# Fitting an antibody to the putative esterase Rv1847

The antibody covers a helix of the bacterial putative esterase Rv1847, the glycine-rich loop that follows it, and neighboring strands and loops bearing charged side chains. The binder is an Fv, made of heavy-chain and light-chain variable domains. Every structure and binding effect here is computed rather than measured.

Target sequence: MQPSPDSPAPLNVTVPFDSELGLQFTELGPDGARAQLDVRPKLLQLTGVVHGGVYCAMIESIASMAAFAWLNSHGEGGSVVGVNNNTDFVRSISSGMVYGTAEPLHRGRRQQLWLVTITDDTDRVVARGQVRLQNLEARP

Starting design: VH: EVQLQQSGAELVRPGALVKLSCKASGFTSDRLQFHWVKQRPEQGLEWIGWIFLELGILIYDPRFRGKASITADTSSNTAYLQLSSLTSEDAAVYYCATDDAEERVVMQYWGQGTTLTVSA VL: DIQMTQSPSSLFASLGGKVTITCKASQDIDDYLAWFQHKPGKGPRLLIHYASTLQPGIPSRFSGSGSGRDYSFSISNLEPEDIATYYCLQYYSLHTFGGGTKLEIK

In silico complex, binder last:
């Protein structure tokens, strides 16, 4: 068990699109990331459940930030870009909080593969996706 | 040309707090990352933690949580290590280091070290 | 947390000889391993990164090898300036130094 001097308050990480979604990171490091999002009416699709694209965007952002942190944690520098996002939608919800957790499947010098799981307040899976990312060289 | 200049030796009393500094110069990259490393003669080198200024990522080895606090000032390219509630176990030489992001090399550049003595 | 076991803790060797130091990680670290030389009064000096890549300016008598969890570092044709303490570092997940190997030359 890990004591929490860095408790799960939202991190001071600002990404414009994440801000529009209401996505807030609570943990971010080279070996994983955690984020949360409050489901608001603007995030719903025509029949009143969360739009699947919201989960795709959450999964993309959470994976990308974890991958970026890993790439930059050991001297390789640079950035990452997503090259594939394969997301399955498992459970419909209309309200409440959702939580995303990234864990690495593969981290290499050229590419990374991350698994992101989105859960609801009762720890049930709502969506899950794999994101493949390309590592890019640091700008000169 | 690339240099890390650390603050001078410190002599402090048990229970006190100390703040050590490390100033980077001669770098061409904006993506500075600072590591802090503790060296005791009998215990070797211990990685304390790392700060990546661009994203505000701050990671500690679990053994140093609650003991060490790492901060930085981007305007002066200076990193800081604050140690609290000092005991004899904290007496050591403390190093800062940075990666060479351009050559993609971990902990390529090191400061000269700061000796911390904790008097009984 | 990745633990590093470095062996031996100390060595005595002759000028012109060869020594080998090993590091074992508690899990696969995919060649994210570096070797440092540390002399009293100076900061550590990076010799090898990514398991086997020799830094510019480091003599070819220094070498690194290994993969997965098991890594080795060797110095051939030992010279008096090689008297130092040597450390491995894993940097795959966070950073962990090995316990160090103190090299003395008789």
């Amino acid at each position: 068990m890990q004591p929490s001097p860095d408790s799960p308050a939202p991190l001071n990480v600002t990404v414009p699109f994440d801000s529009e979604l209401g996505l807030q990171f609570t943990e971010l490091g080279p070996d994983g990331a955690r984020a949360q999002l409050d489901v608001r009416p603007k995030l719903l699709q025509l029949t009143g459940v969360v739009h699947g694209g919201v989960y795709c965007a959450m999964i993309e952002s959470i994976a990308s930030m974890a991958a970026f942190a890993w790439l930059n944690s050991h001297g390789e520098g640079g950035s990452v870009v997503g090259v594939n996002n394969n997301t399955d939608f498992v459970r419909s919800i209309s309200s409440g909080m959702v939580y995303g957790t990234a864990e690495p499947l593969h981290r290499g010098r050229r590419q990374q593969l991350w698994l992101v799981t989105i859960t609801d307040d009762t720890d049930r899976v709502v969506a899950r996706g794999q994101v493949r990312l390309q590592n890019l060289e640091a700008r000169p | 040309e690339v240099q890390l200049q650390q603050s001078g030796a410190e002599l402090v009393r048990p229970g006190a707090l100390v703040k050590l500094s490390c100033k980077a110069s001669g770098f061409t990259s904006d993506r500075l990352q600072f590591h802090w490393v503790k060296q005791r003669p009998e215990q070797g080198l211990e990685w304390i933690g790392w700060i990546f200024l661009e994203l505000g990522i701050l990671i500690y080895d679990p053994r140093f949580r609650g003991k060490a606090s790492i901060t930085a000032d981007t305007s002066s390219n200076t990193a800081y290590l604050q140690l609290s509630s000092l005991t004899s176990e904290d007496a050591a030489v403390y190093y800062c280091a940075t990666d060479d992001a351009e050559e993609r090399v971990v902990m390529q550049y090191w400061g000269q070290g700061t000796t911390l003595t904790v008097s009984a | 947390d990745i633990q590093m076991t470095q062996s031996p803790s100390s060595l005595f060797a002759s000028l012109g000889g060869k020594v080998t130091i090993t590091c074992k990680a508690s899990q696969d670290i995919d060649d994210y391993l570096a070797w440092f030389q540390h002399k009293p009064g100076k900061g550590p000096r990076l010799l090898i990164h990514y398991a086997s890549t020799l830094q510019p300016g480091i003599p070819s008598r220094f070498s690194g090898s290994g993969s997965g969890r098991d890594y080795s570092f060797s110095i051939s044709n030992l010279e008096p300036e090689d008297i130092a303490t040597y450390y491995c570092l894993q940097y795959y997940s966070l950073h962990t130094f090995g316990g160090g190997t103190k090299l003395e030359i008789k």

Numbering runs sequentially along each chain rather than following an antibody scheme. Each trial makes one or more swaps in the working design, meaning the best so far, and is compared with it.

## The binding loops of both chains

Problem: What does heavy-chain L55V/light-chain Y50W, in CDR-H2 and CDR-L2, do to the starting design?

Solution: Predicted affinity decreases. Originally, heavy-chain Leu55 rests against target Met65 and Phe68, and light-chain Tyr50 against target Arg109. The variant cannot be placed reliably. Valine may be too short or tryptophan too bulky, but their effects cannot be separated.

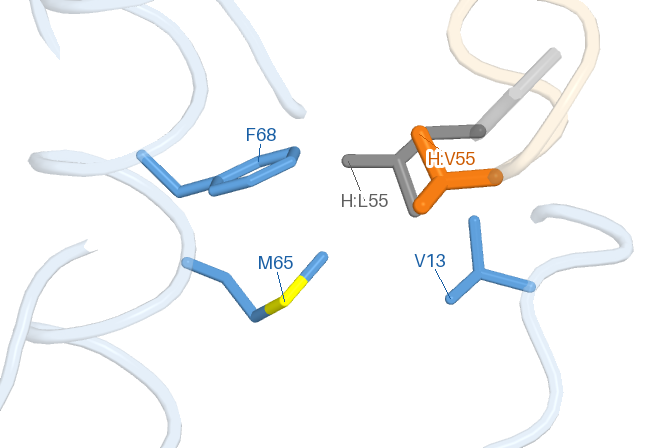
Heavy-chain L55V, with the old side chain gray, the new one orange, and target Val13, Met65 and Phe68 blue. The close-ups each come from a single predicted structure, whose polar contacts are dashed; the discussion ignores those that don't recur across predictions.

Problem: How does heavy-chain V105Q, in CDR-H3, fare?

Solution: The swap is computed to be unfavorable. Val105 makes a backbone-to-backbone hydrogen bond with target Gly75, and the variant has no dependable pose. Glutamine has the same backbone groups, so the branched valine may help by shaping the loop.

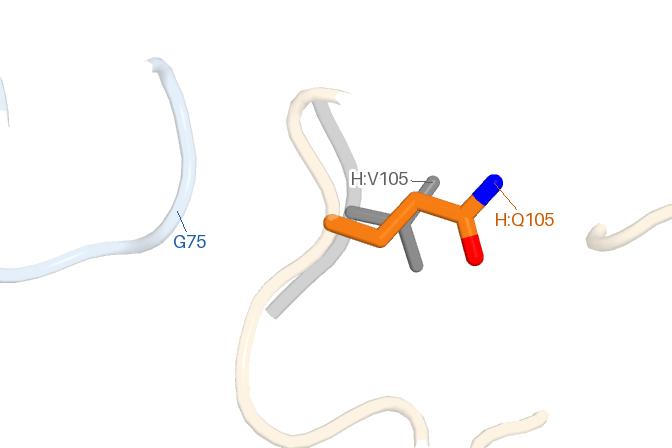
Heavy-chain V105Q beside target Gly75.

Problem: What follows from light-chain Y92A/S93G, in CDR-L3?

Solution: Predicted affinity decreases. Tyr92 lies against target Trp70 and Arg107, its backbone hydrogen-bonding to Trp70, while Ser93 hydrogen-bonds to target Asp31. The variant's placement is uncertain, but removing the ring and the serine hydroxyl plausibly costs packing and polar contact.

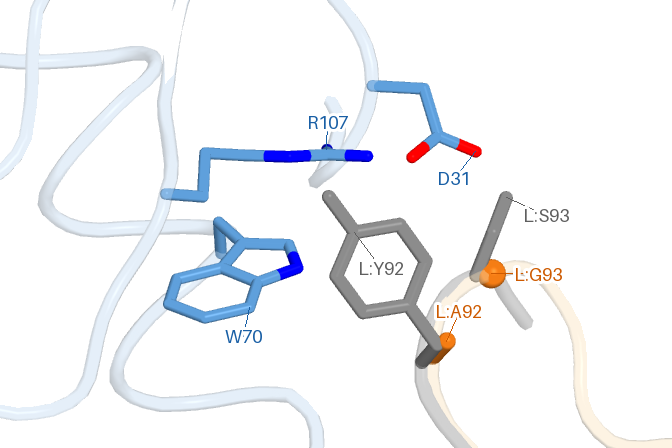
Light-chain Y92A/S93G laid onto the earlier pose, with target Asp31, Trp70 and Arg107.

## The light-chain loops and CDR-H2

Problem: How does the next CDR-L3 position respond to light-chain L94Y?

Solution: Predicted affinity increases, and Tyr94 enters the working design. Leucine only grazes target Pro30 and Asp31, whereas tyrosine settles against Pro30. Aromatic rings pair well with proline, which may explain the gain. Elsewhere, heavy-chain Arg104 reaches target Glu137, and heavy-chain Phe52 leaves target Asn72.

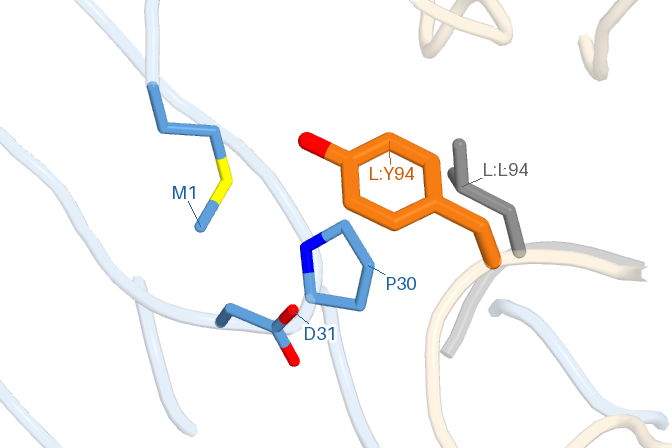
Light-chain L94Y with target Met1, Pro30 and Asp31.

Problem: What is the effect of light-chain Y32E, in CDR-L1?

Solution: It is computed to be strongly unfavorable. Tyr32 nestles among target Trp70, His74 and Glu76 and hydrogen-bonds to Glu76. No reliable pose emerges for the variant, but glutamate probably sacrifices ring packing while bringing negative charge toward an acidic residue.

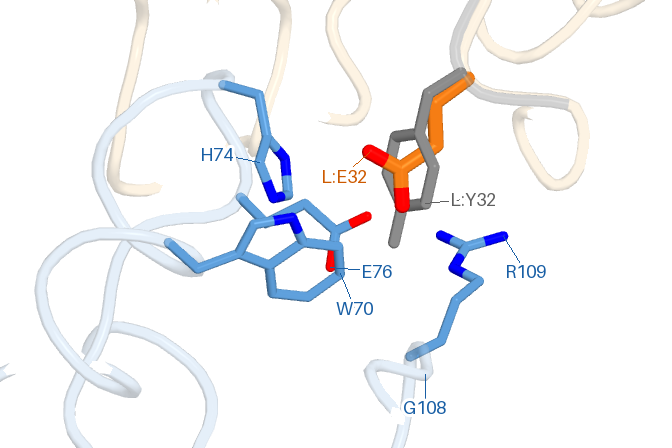
Light-chain Y32E laid onto the earlier pose, with target Trp70, His74, Glu76 and Arg109.

Problem: How does heavy-chain L55E/light-chain Y50V compare with the working design?

Solution: Predicted affinity decreases. Heavy-chain Glu55 touches target Phe68 as leucine does, but light-chain Val50 loses tyrosine's contact with target Arg109. The antibody shifts, gaining some contacts while CDR-H3 loses packing against target His74, Gly75 and Glu137. Either the charge beside a nonpolar ring or the missing tyrosine could be responsible.

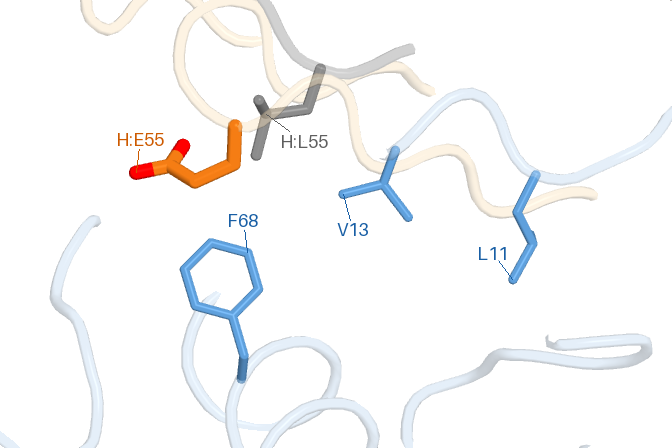
Heavy-chain L55E with target Leu11, Val13 and Phe68.

## CDR-H3 and CDR-H2

Problem: What happens with larger nonpolar side chains in CDR-H3, as in heavy-chain A101L/V106I?

Solution: The pair is computed to be favorable, and both swaps are kept. Ala101 merely brushes target Ala138, while Leu101 lies against target Gly75. Ile106 retains valine's contact with target His74. Leucine may fill space beside the glycine, though neither swap is tested alone.

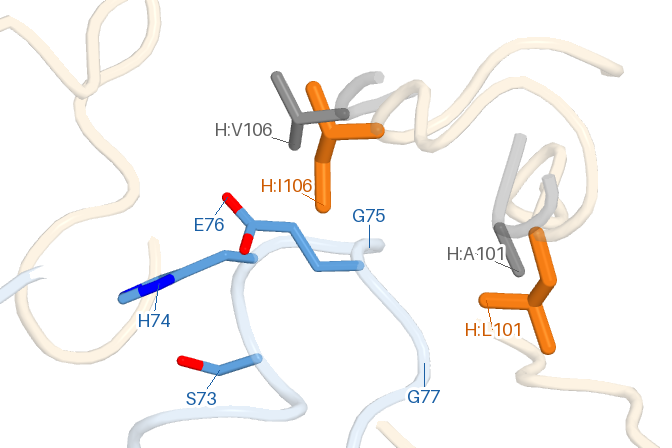
Heavy-chain A101L/V106I with target Ser73 through Gly77.

Problem: Does heavy-chain L58V, in CDR-H2, make a difference?

Solution: Predicted affinity increases, and Val58 is carried forward. Leucine scarcely reaches target Leu28, and valine has no consistent target contact, so direct contacts do not explain the gain. The effect may be indirect, since neighboring heavy-chain Ile59 moves from target Pro30 to Leu28.

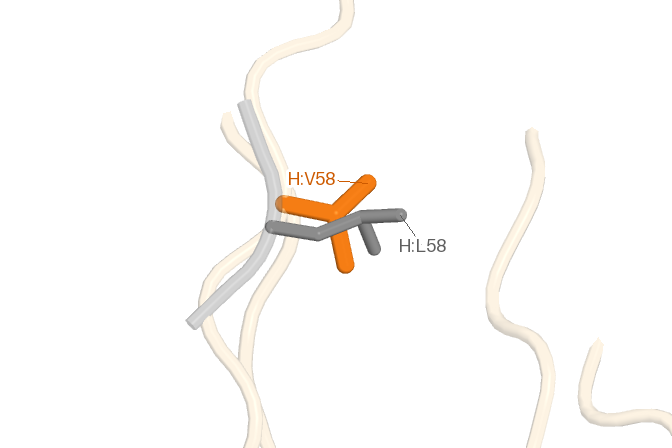
Heavy-chain L58V, with no target residue near enough to draw.

Problem: What comes of exchanging basic residues in CDR-H3 through heavy-chain R104K?

Solution: The swap is computed to be favorable and joins the working design. Lysine still lies against target Glu76, but the salt bridge moves from Glu76 to Glu137. Heavy-chain Leu101 gains contact with target Glu76, and light-chain Tyr50 with target Arg109. The slimmer lysine may let surrounding residues fit more closely.

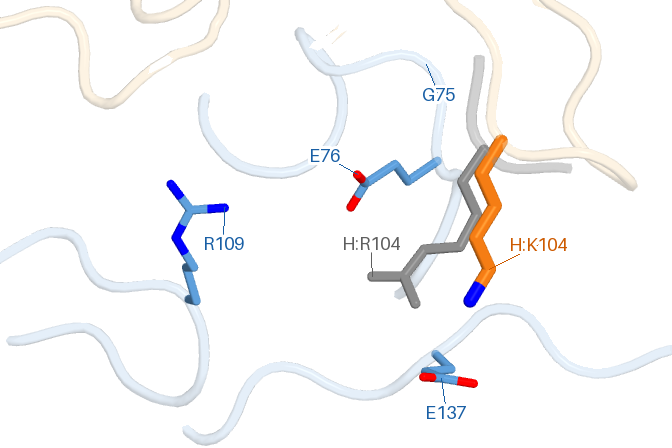
Heavy-chain R104K with target Gly75, Glu76, Arg109 and Glu137.

## Around the target's helix and following loop

Problem: How does light-chain Y32E fare in this updated working design?

Solution: Predicted affinity decreases sharply again. Glutamate keeps tyrosine's contact with target His74 but sits near target Glu76, which suggests charge repulsion. The backbone hydrogen bond between heavy-chain Val105 and target Gly75 also disappears, as does light-chain Tyr50's hydrogen bond to target Arg109.

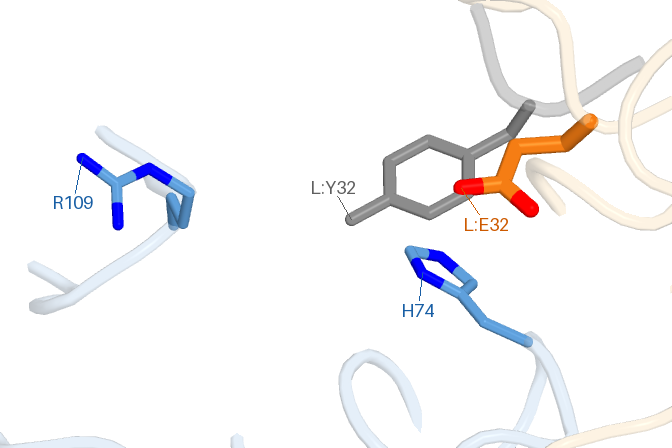
Light-chain Y32E with target His74 and Arg109.

Problem: What results from heavy-chain F52P/light-chain Y91R, in CDR-H2 and CDR-L3?

Solution: The combination is computed to be unfavorable. Where light-chain Tyr91 leans on target His74, arginine hydrogen-bonds to it and forms a salt bridge with target Glu76. However, heavy-chain Pro52 loses phenylalanine's contact with target Phe68, the pose shifts, and heavy-chain Gln33, Ile57 and Ile59 lose contacts. The new interactions apparently fail to offset the rearrangement, which either swap could cause.

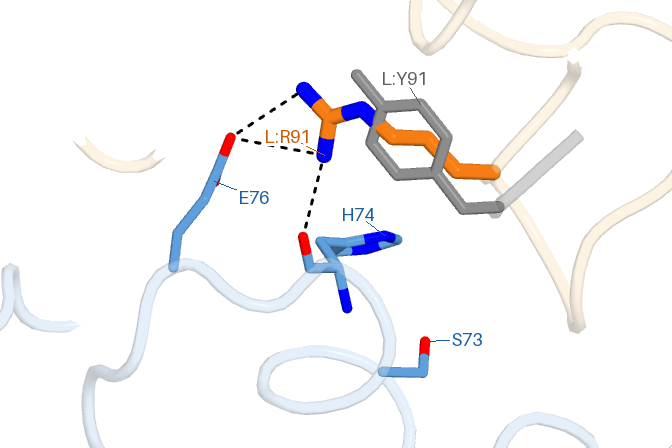
Light-chain Y91R with target Ser73, His74 and Glu76.

Problem: How does CDR-H3 respond to heavy-chain L101E?

Solution: Predicted affinity decreases. Leucine covers target Gly75 and Glu76, whereas glutamate only skims Gly75 and Gly77. A nonpolar side chain probably settles more readily on this acidic loop than a carboxylate does.

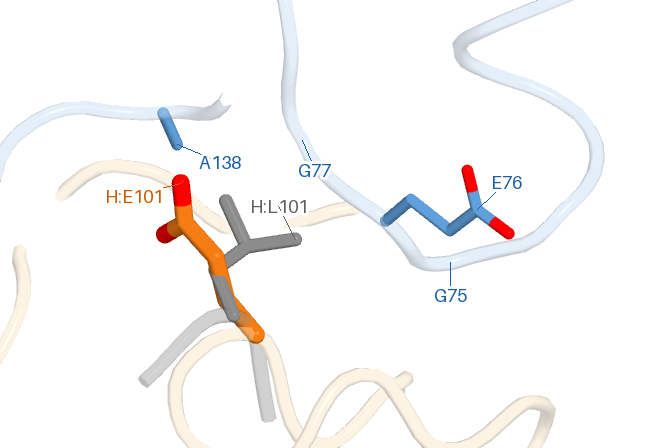
Heavy-chain L101E with target Gly75, Glu76, Gly77 and Ala138.

Problem: What does heavy-chain F52V do in CDR-H2?

Solution: Predicted affinity is essentially unchanged, and the working design keeps Phe52. Valine gives up most of the contact with target Phe68, while heavy-chain Arg31 gains hydrogen bonds to target Asn72 and the Gly78 backbone. These may compensate, or the ring may contribute little.

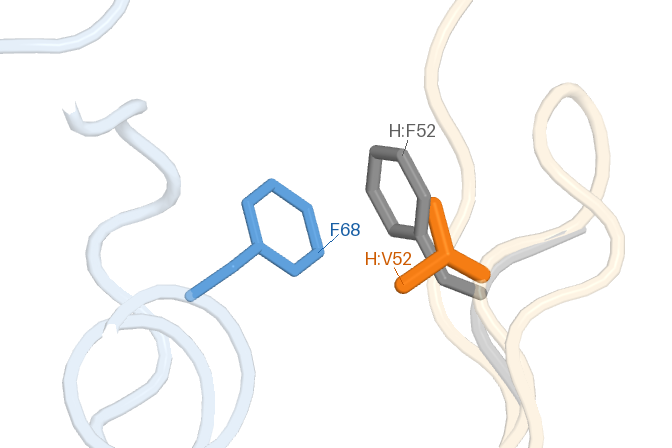
Heavy-chain F52V beside target Phe68.

## CDR-L1 and CDR-L3

Problem: What is the outcome of light-chain D30N/S93R, which changes the charge of both loops?

Solution: The pair is computed to be strongly unfavorable. Asp30 has a salt bridge and a backbone hydrogen bond with target Arg109, and asparagine keeps neither. Arg93 replaces serine's hydrogen bond to target Asp31 with a salt bridge, but also approaches the positive target Arg107. Lost attraction and new repulsion may both contribute.

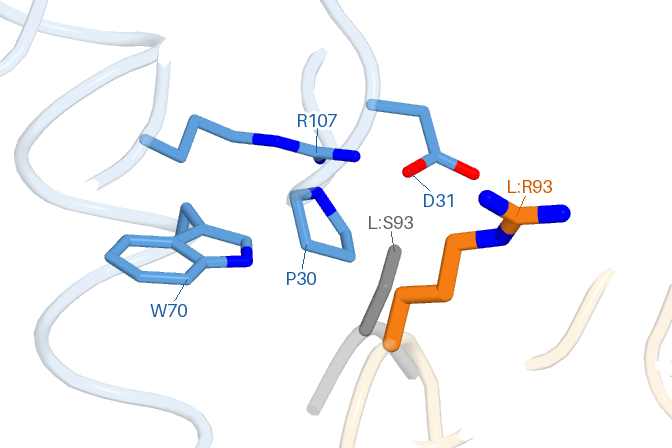
Light-chain S93R with target Pro30, Asp31, Trp70 and Arg107.

Problem: How does light-chain Y94V, in CDR-L3, turn out?

Solution: Predicted affinity decreases greatly. Tyrosine now lies across target Pro30 and Asp31, while valine hardly reaches Asp31. The pose shifts, heavy-chain Ile57 and Ile59 lose packing, and heavy-chain Arg65 loses its salt bridge to target Glu27. Since leucine also trails tyrosine here, the ring's reach and flat face probably matter.

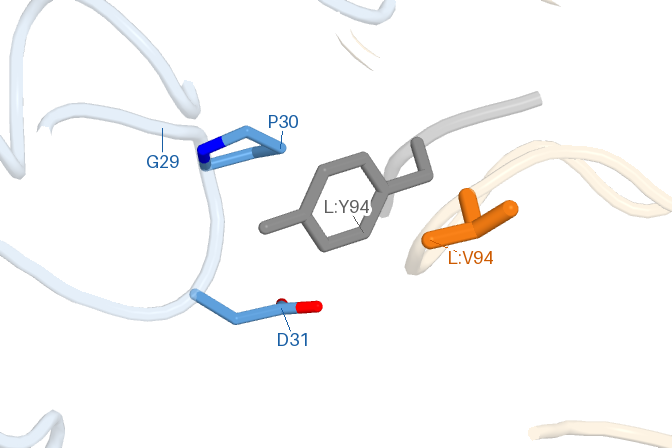
Light-chain Y94V with target Gly29, Pro30 and Asp31.

## The whole interface

The best design carries heavy-chain L58V/A101L/R104K/V106I and light-chain L94Y, and its predicted affinity is far higher than that of the starting design.

Final design: VH: EVQLQQSGAELVRPGALVKLSCKASGFTSDRLQFHWVKQRPEQGLEWIGWIFLELGIVIYDPRFRGKASITADTSSNTAYLQLSSLTSEDAAVYYCATDDLEEKVIMQYWGQGTTLTVSA VL: DIQMTQSPSSLFASLGGKVTITCKASQDIDDYLAWFQHKPGKGPRLLIHYASTLQPGIPSRFSGSGSGRDYSFSISNLEPEDIATYYCLQYYSYHTFGGGTKLEIK

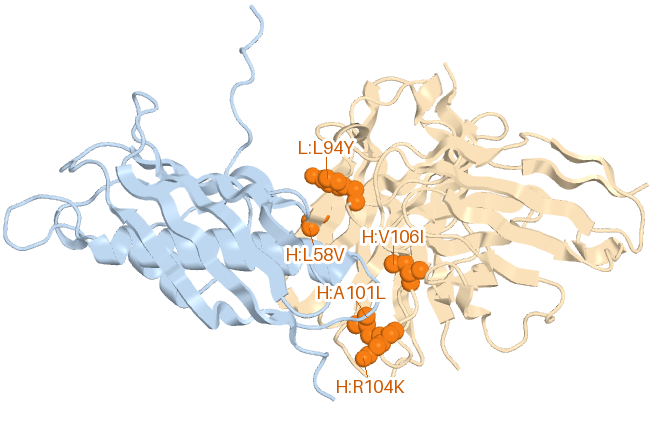
The final complex, with the target pale blue, the binder pale orange and side chains that differ from the start as orange spheres.

On the light chain, the predictions most clearly favor tyrosine at position 94, against target Pro30 and Asp31, and at position 32, against target His74. Paired swaps lend less direct support to light-chain Asp30 and Tyr50 at target Arg109, light-chain Tyr92 at target Trp70 and Arg107, and the small, polar light-chain Ser93 at target Asp31.

On the heavy chain, they favor nonpolar Leu101 and branched Val105 beside target Gly75, with Lys104 reaching target Glu76 and Glu137. Nonpolar CDR-H2 residues cover target Phe68 and Leu28. Within that loop, position 52 tolerates valine, and position 58 prefers it to leucine despite lacking a consistent target contact.

The predictions argue against glutamate near target Glu76, whether at light-chain 32 or heavy-chain 101, and against a short aliphatic side chain at light-chain 94. They also caution against gaining a salt bridge at the price of a nearby like charge or of packing elsewhere.